User: My target is a glycerophosphodiester phosphodiesterase from Sphingomonadaceae, and my starting binder is a nanobody. How does it sit?

Target: MGPLGGGRSQRLIDIIGKSAYLQRAPFAIQSFEVANLRALRGRIGAYPNIQLAQLIGDPAQMPADVQAAGNKRFYRDMLTPAGLSEIASYADYLAPHVRMIIPVDEDQRLTKPTGLVDAAHAAGLLVSIWTFRPENQFLAADFRSDKGVSARNEEGSIAEMQRYLATGVDAIFTDDPALGRRAIS

Starting nanobody: QVQLQESGGGSVQAGGSLKLSCAASGRTFRFPTIGWFRQAPGQDREFVATIRFSGRAYYADSVKGRFTISRDNAKNTGYLQMNSLKPEDTAVYYCAASTSATAINEDEFGYWGQGTQVTVSS

In silico complex, binder last:
């Protein structure tokens, strides 16, 4: 059993090759693993409608395929200039968690942006961030209401999304598309 | 508001070369996708080439191997190198830009230049 992704990538390519819709409609393929995205890039050259996104997990962890191959390359190593350049050779998007763009302090308030957006752009990567949800427990403390952890704060969620958009991210992923549309309008 | 301006058009004999440039106003604007389209007299505007932010490029079959699209992200500028030109390449060439990372169809491009004439004589 070699590196993961080869068999799964070929099955996906076979399905795409049999569907007129999937060959024309824009869509994204995302993965926390590396090898499957590399294999897909080599095979989707005939399908310009498909974008690839490298999801970035916990900086202290490794992609599962990298670990299984016996390599020692952590997600944080992928975020160096050389690491970002490597991702750009096969992906269109870097897809980090929101707190990698603007971290929170010990009181869960937003701090200064990390500069990752600028670094990704310099490497030729667009940036998509995840995941916005409107319930207070998912908001930075700056944007919470006093209505309890499960309560929605739509105005706060929009304001937090706008703070992230101001860093220059190219897309946001949200569980509430209506609020996302309001934030970008 | 973002404005696009083409340059580099003109007249050449068949077999010749031209390089088109597309500059955007407002250096703070970033285009995920830059594209080139062309329109010959009496015909619909047609796709020529598109380039993603990463530099990955796609071409119409009629220009593949002869045209090269490129971009300079720091200057927010796109280019179209046109070699081995044929009379059939005669058209107004339009630079276009999109906020979509994978734009290829004309209706996905929200920003357009005024066009530059390219004439290839036999």
């Amino acid at each position: 059993m070699g590196p993961l992704g080869g068999g799964r990538s070929q099955r996906l390519i076979d399905i795409i090759g049999k569907s007129a819709y999937l060959q024309r409609a824009p869509f994204a393929i995302q993965s926390f693993e590396v090898a499957n995205l590399r294999a897909l890039r080599g095979r989707i050259g005939a399908y310009p409608n498909i974008q690839l996104a490298q999801l970035i997990g916990d900086p202290a962890q490794m992609p599962a395929d990298v670990q299984a191959a016996g390599n020692k390359r952590f997600y944080r190593d992928m975020l160096t200039p050389a690491g970002l350049s490597e991702i750009a050779s096969y992906a269109d998007y870097l897809a980090p968690h929101v707190r990698m763009i603007i971290p929170v302090d010990e009181d869960q308030r937003l701090t200064k942006p990390t500069g990752l957006v600028d670094a990704a752009h310099a490497a030729g990567l667009l940036v998509s961030i995840w995941t916005f949800r409107p319930e207070n427990q998912f908001l930075a403390a700056d944007f919470r209401s006093d209505k309890g952890v499960s309560a929605r704060n739509e105005e706060g969620s929009i304001a937090e999304m706008q703070r992230y958009l101001a860093t220059g991210v190219d897309a946001i992923f949200t569980d509430d598309p209506a609020l996302g549309r309001r934030a970008i309008s | 508001q973002v404005q696009l301006q083409e340059s580099g058009g003109g007249s050449v004999q068949a077999g010749g070369s031209l390089k088109l440039s597309c500059a955007a106003s407002g250096r703070t604007f970033r285009f995920p996708t830059i594209g080139w389209f062309r329109q010959a007299p009496g015909q619909d505007r047609e796709f020529v080439a598109t380039i993603r932010f990463s530099g990955r490029a796609y071409y119409a079959d009629s220009v593949k191997g002869r045209f090269t699209i490129s971009r300079d992200n720091a200057k927010n500028t796109g280019y179209l190198q046109m070699n081995s030109l044929k009379p059939e390449d005669t058209a107004v060439y339009y630079c276009a830009a999109s906020t979509s990372a994978t734009a290829i169809n004309e209706d996905e491009f929200g920003y357009w230049g005024q066009g530059t004439q390219v004439t290839v004589s036999s």

Model: All structures and outcomes here come from computation, not from measured affinities. Numbering is sequential along each chain, with no antibody scheme.

In CDR1, R30 forms a salt bridge with target D170, and P32 rests on target L126. In CDR2, R52 pairs with target D92, F53 covers the patch around target L125, and R56 lies against target R41. Binder Y58 and I104 both meet the target's loop residue P48, while A101 and T102 of CDR3 sit by target Y93 and Q51, respectively. Each variant builds on the template, the best design so far.

User: Binder Y58 rests on target P48. What does Y to L at position 58 do?

Model: It is predicted to weaken binding, so tyrosine stays. The variant has no reliable placement on the target, which leaves the cause unclear.

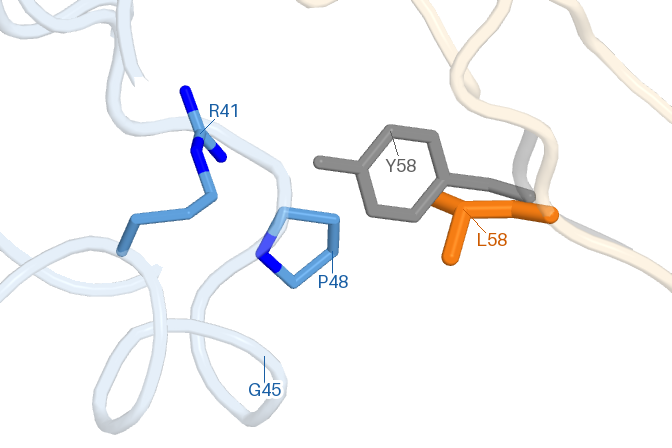
Y to L at position 58 near target R41, G45 and P48, with the old side chain gray, the new one orange and target residues blue. Here and below, any dashes link polar atoms that lie close in one sampled model; some don't hold up in repeat predictions, and the text doesn't count them.

User: What about T to A at position 102, where threonine touches target N49 and Q51?

Model: This swap is predicted to strengthen binding greatly and enters the template. Alanine keeps both neighbors, while target Q51 gains a hydrogen bond from binder S100 and contact with A101. A smaller side chain may let CDR3 settle closer.

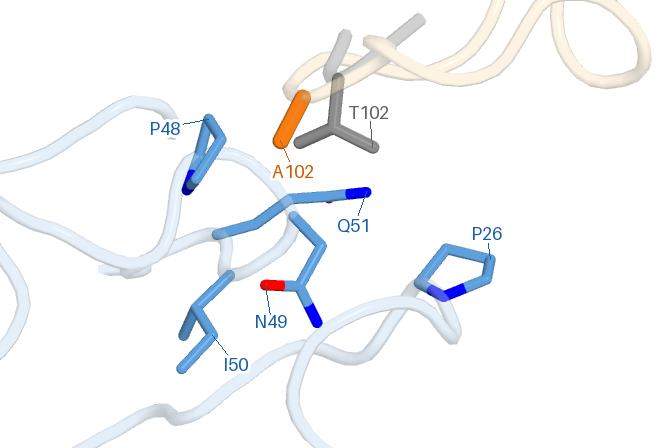
T to A at position 102, beside target N49 and Q51.

User: Binder I104 leans on target P48. How does I to H at position 104 fare?

Model: Predicted binding strengthens, and histidine is kept. It still meets P48, perhaps benefiting from ring-against-ring packing. Elsewhere, binder R30 gains a hydrogen bond to target H121 and S100 loses its bond to Q51, so the cause is uncertain.

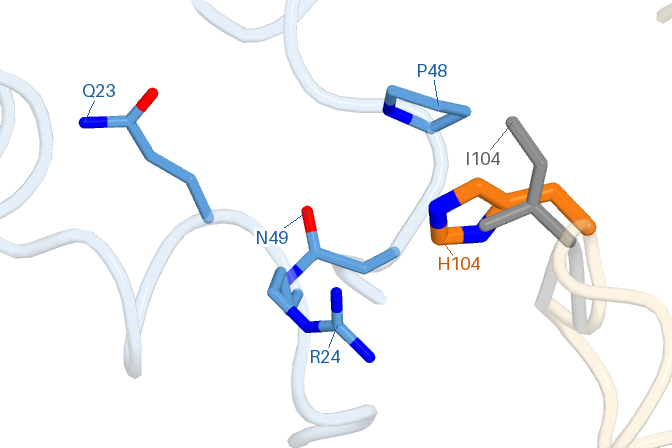
I to H at position 104, near target P48 and N49.

User: And A to P at position 101, whose alanine lies against target Q51 and Y93?

Model: That is predicted to weaken binding, so the template stands. Proline touches the same residues; its constrained backbone may suit the loop less well.

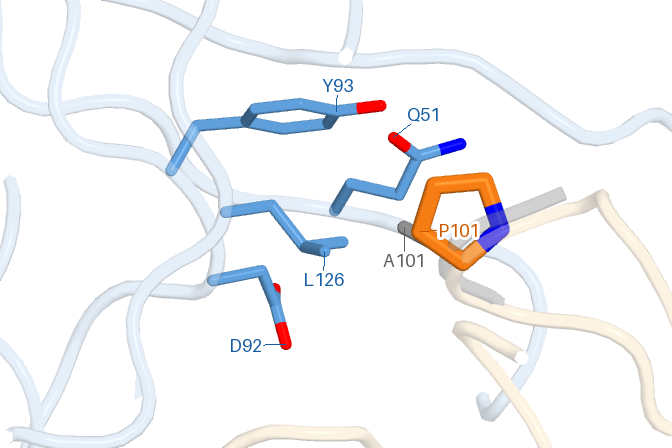
A to P at position 101, beside target Q51 and Y93.

User: Binder F53 covers target H121, G124, L125 and L126. What happens with F to M at position 53?

Model: Binding is predicted to weaken sharply, and phenylalanine stays. Methionine keeps the other contacts but loses L125. A flexible chain probably covers this patch less snugly than a broad, flat ring.

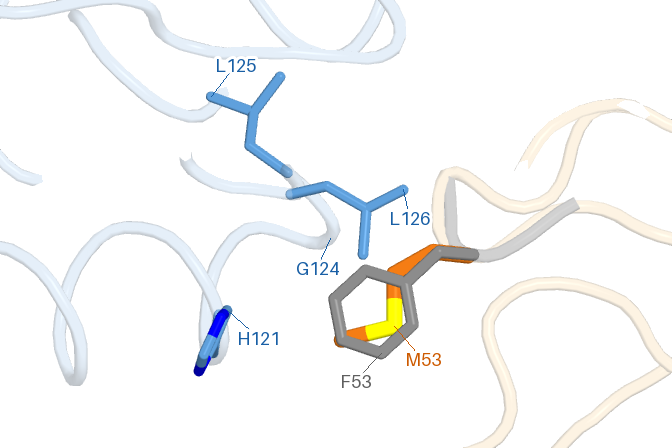
F to M at position 53, with target H121, G124, L125 and L126.

User: Back at the tyrosine on target P48, what about Y to N at position 58?

Model: Predicted binding is essentially unchanged, and the swap is not kept. Asparagine only grazes P48, so lost ring packing alone seems unable to explain the leucine result.

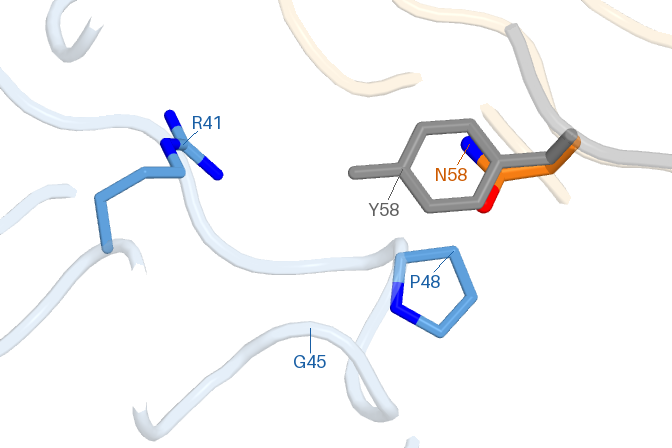
Y to N at position 58, near target R41, G45 and P48.

User: Binder R30 pairs with target D170 and hydrogen-bonds to H121 and the G168 backbone. What does R to T at position 30 do?

Model: It is predicted to weaken binding, so arginine remains. Threonine makes no lasting contact with the target, probably because it is too short to reach and has no charge to offer D170.

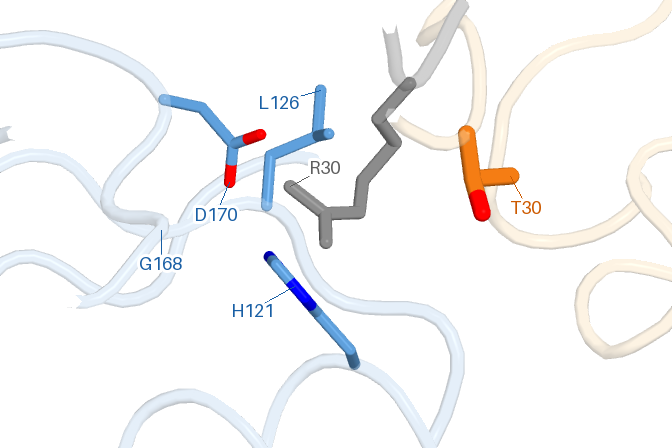
R to T at position 30, with target H121, G168 and D170.

User: Binder A101 touches target Q51 and Y93, and A102 touches N49 and Q51. Suppose A to Y at position 101 comes with A to M at position 102?

Model: Together they are predicted to weaken binding severely, and neither is kept. No dependable arrangement emerges. Crowding is plausible, but neither swap can be blamed individually.

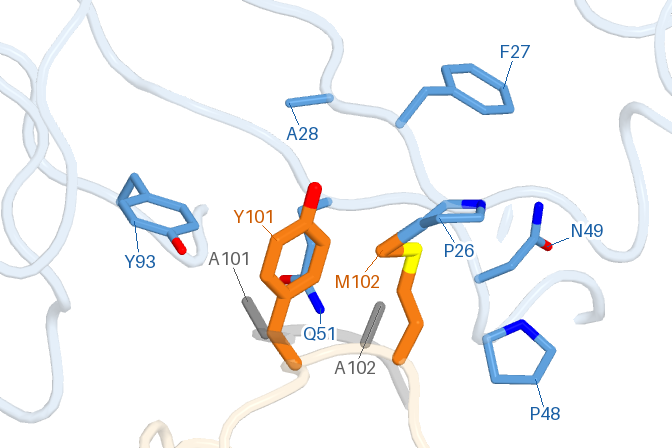
A to Y at position 101 and A to M at position 102, near target N49, Q51 and Y93.

User: Binder R52 pairs with target D92, bonds to the P48 and I50 backbones, and sits near positively charged R41. How about R to K at position 52?

Model: Lysine is predicted to strengthen binding and joins the template. It lies against P48 and keeps that backbone bond, but leaves I50, D92 and R41. Binder R56 now pairs with target D92, the A101 backbone bonds to target Q51, and A102 trades Q51 for target P26. Reduced repulsion and this rearrangement may both help.

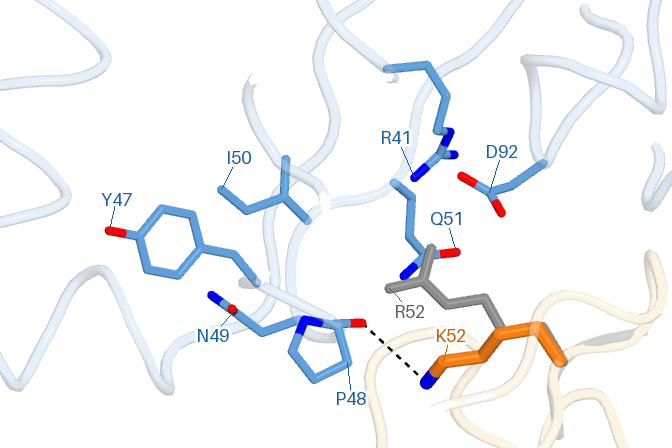
R to K at position 52, among target R41, P48, I50 and D92.

User: With binder A101 now bonded to target Q51 and touching Y93, what does A to F at position 101 give?

Model: No clear change in predicted binding, so alanine stays. Phenylalanine contacts target I50, Q51, D92 and Y93, and binder E108 gains a salt bridge with target R24. Losing the backbone bond to Q51 may offset those gains.

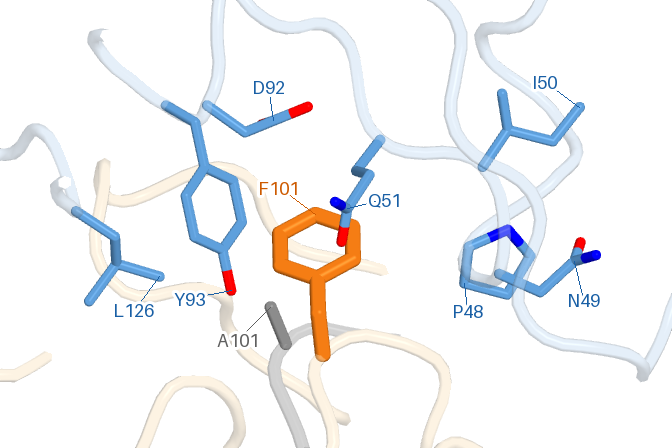
A to F at position 101, with target I50, Q51, D92 and Y93.

User: Binder S54 bonds backbone to backbone with target G124, and Y58 still rests on P48. What about S to G at position 54 plus Y to W at position 58?

Model: The pair is predicted to strengthen binding, and both carry forward. Glycine only brushes G124, while tryptophan keeps P48 and hydrogen-bonds to the target's G45 backbone. Binder R56 adds bonds to the backbones of target A88 and A91. The larger ring or a more flexible loop could be responsible; their effects are not separated.

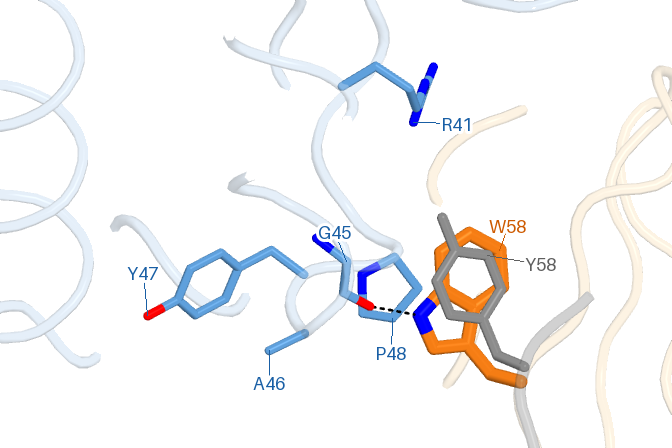
Y to W at position 58, beside target G45 and P48.

User: From that light contact with target G124, where does G to D at position 54 lead?

Model: Predicted binding weakens greatly, so glycine stays. Aspartate forms a salt bridge with target R41 but sits near negatively charged D92. Although binder W58 and A102 gain contacts, R56 loses its bonds to the target backbone at A88, S89 and A91. Repulsion and the disturbed arginine probably outweigh the gains.

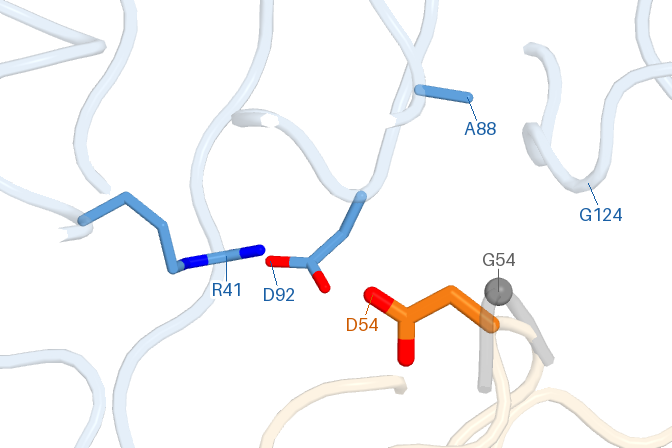
G to D at position 54, near target R41, D92 and G124.

User: And G to N at position 54, replacing the same glycine beside target G124?

Model: Binding is predicted to stay about level, leaving the template as it is. Asparagine hydrogen-bonds to target D92 and the A91 and G124 backbones, perhaps compensating as binder R56 loses its links to A88, A91 and D92. Its similar size suggests that aspartate's problem is charge.

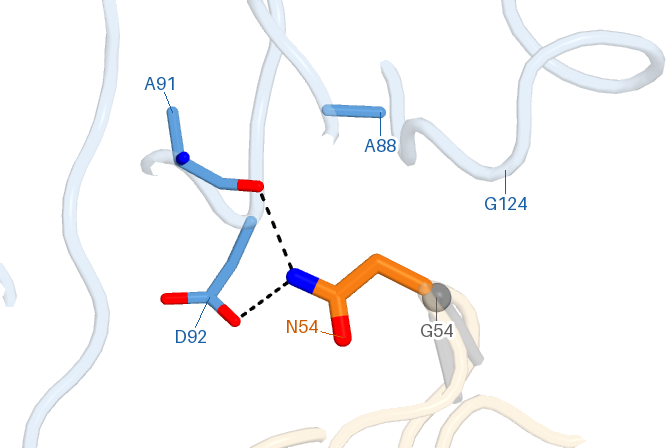
G to N at position 54, with target A91, D92 and G124.

User: Binder R56 lies against target R41, pairs with D92, and bonds to the A88, S89 and A91 backbones. A102 touches target P26 and N49. What about R to Y at position 56 with A to V at position 102?

Model: This combination is predicted to weaken binding substantially and is dropped. Tyrosine exchanges arginine's network for contact and a hydrogen bond with target G45. Valine adds target P48, I50 and Q51, and binder K52 shifts toward target D92 and R41, while R30, K52 and A101 lose hydrogen bonds. The lost network or a crowded CDR3 could each contribute.

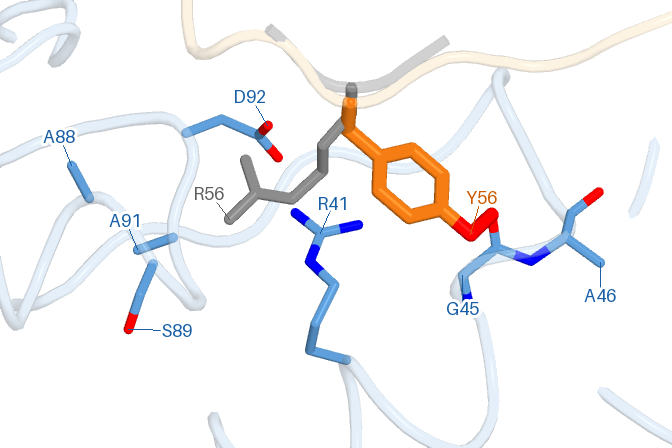
R to Y at position 56, among target R41, G45, A88 and D92.

User: Binder E108 hardly reaches target R24. What does E to D at position 108 do?

Model: It makes little difference to predicted binding, and glutamate remains. Aspartate also just skims R24, which suggests a peripheral position.

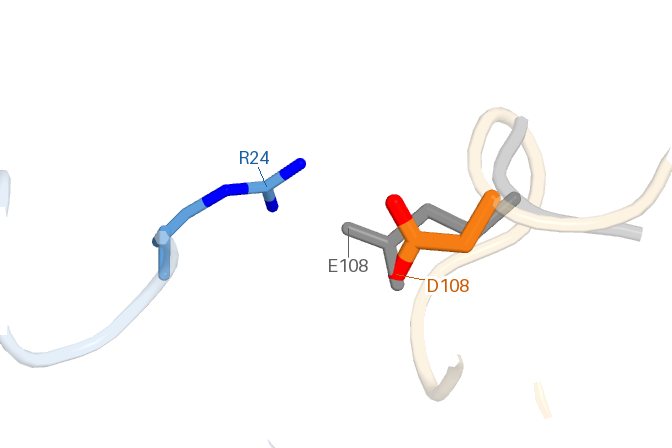
E to D at position 108, near target R24.

User: What about R to N at position 56, replacing the arginine that links target D92 and the nearby backbone?

Model: That is predicted to weaken binding drastically, so arginine stays. Asparagine makes only glancing contact with target R41 and D92. It probably lacks the reach and charge to sustain the network.

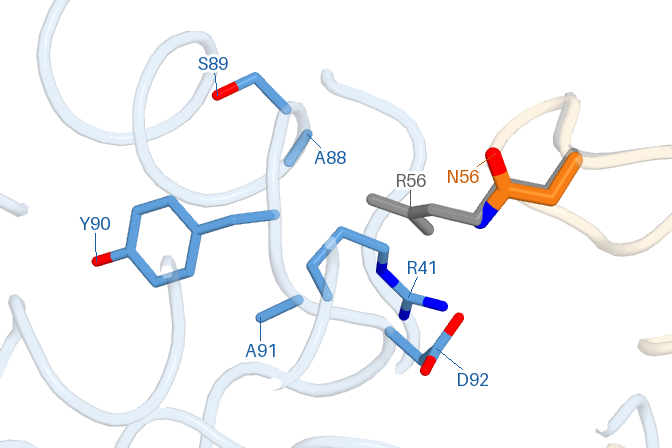
R to N at position 56, with target R41, A88, S89, A91 and D92.

User: Which design comes out best overall?

Model: The one combining R to K at position 52, S to G at position 54, Y to W at position 58, T to A at position 102 and I to H at position 104. Its modelled interface is confident, and its predicted binding is far stronger than the starting design's.

Final nanobody: QVQLQESGGGSVQAGGSLKLSCAASGRTFRFPTIGWFRQAPGQDREFVATIKFGGRAWYADSVKGRFTISRDNAKNTGYLQMNSLKPEDTAVYYCAASTSAAAHNEDEFGYWGQGTQVTVSS

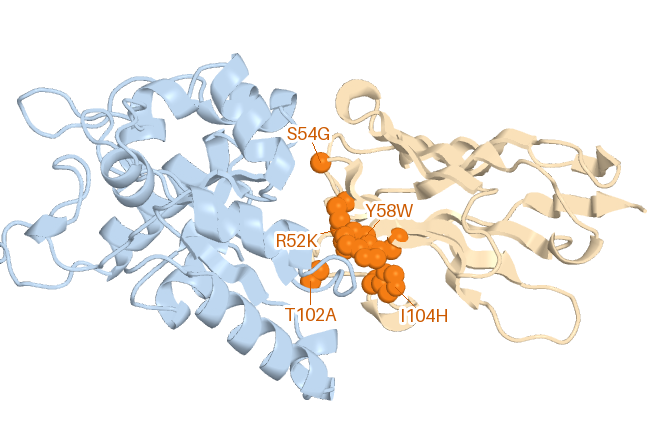
The whole final complex, with the target pale blue, the binder pale orange and side chains that differ from the start as orange spheres.

User: What does this target want from a binder?

Model: The predictions favor long, positive side chains at binder positions 30 and 56, reaching target D170 and D92 and the neighboring backbone, with phenylalanine at 53 covering the patch around target L125. Around target P48, they favor lysine at 52, histidine at 104, and tryptophan at 58 together with glycine at 54. Small alanine suits 102, while 101 accepts alanine or phenylalanine.

They argue against shortening either arginine, removing the ring at 53, placing negative charge at 54 beside target D92, using leucine at 58 or proline at 101, and enlarging 101 and 102 together. Extra contacts alone do not ensure stronger predicted binding.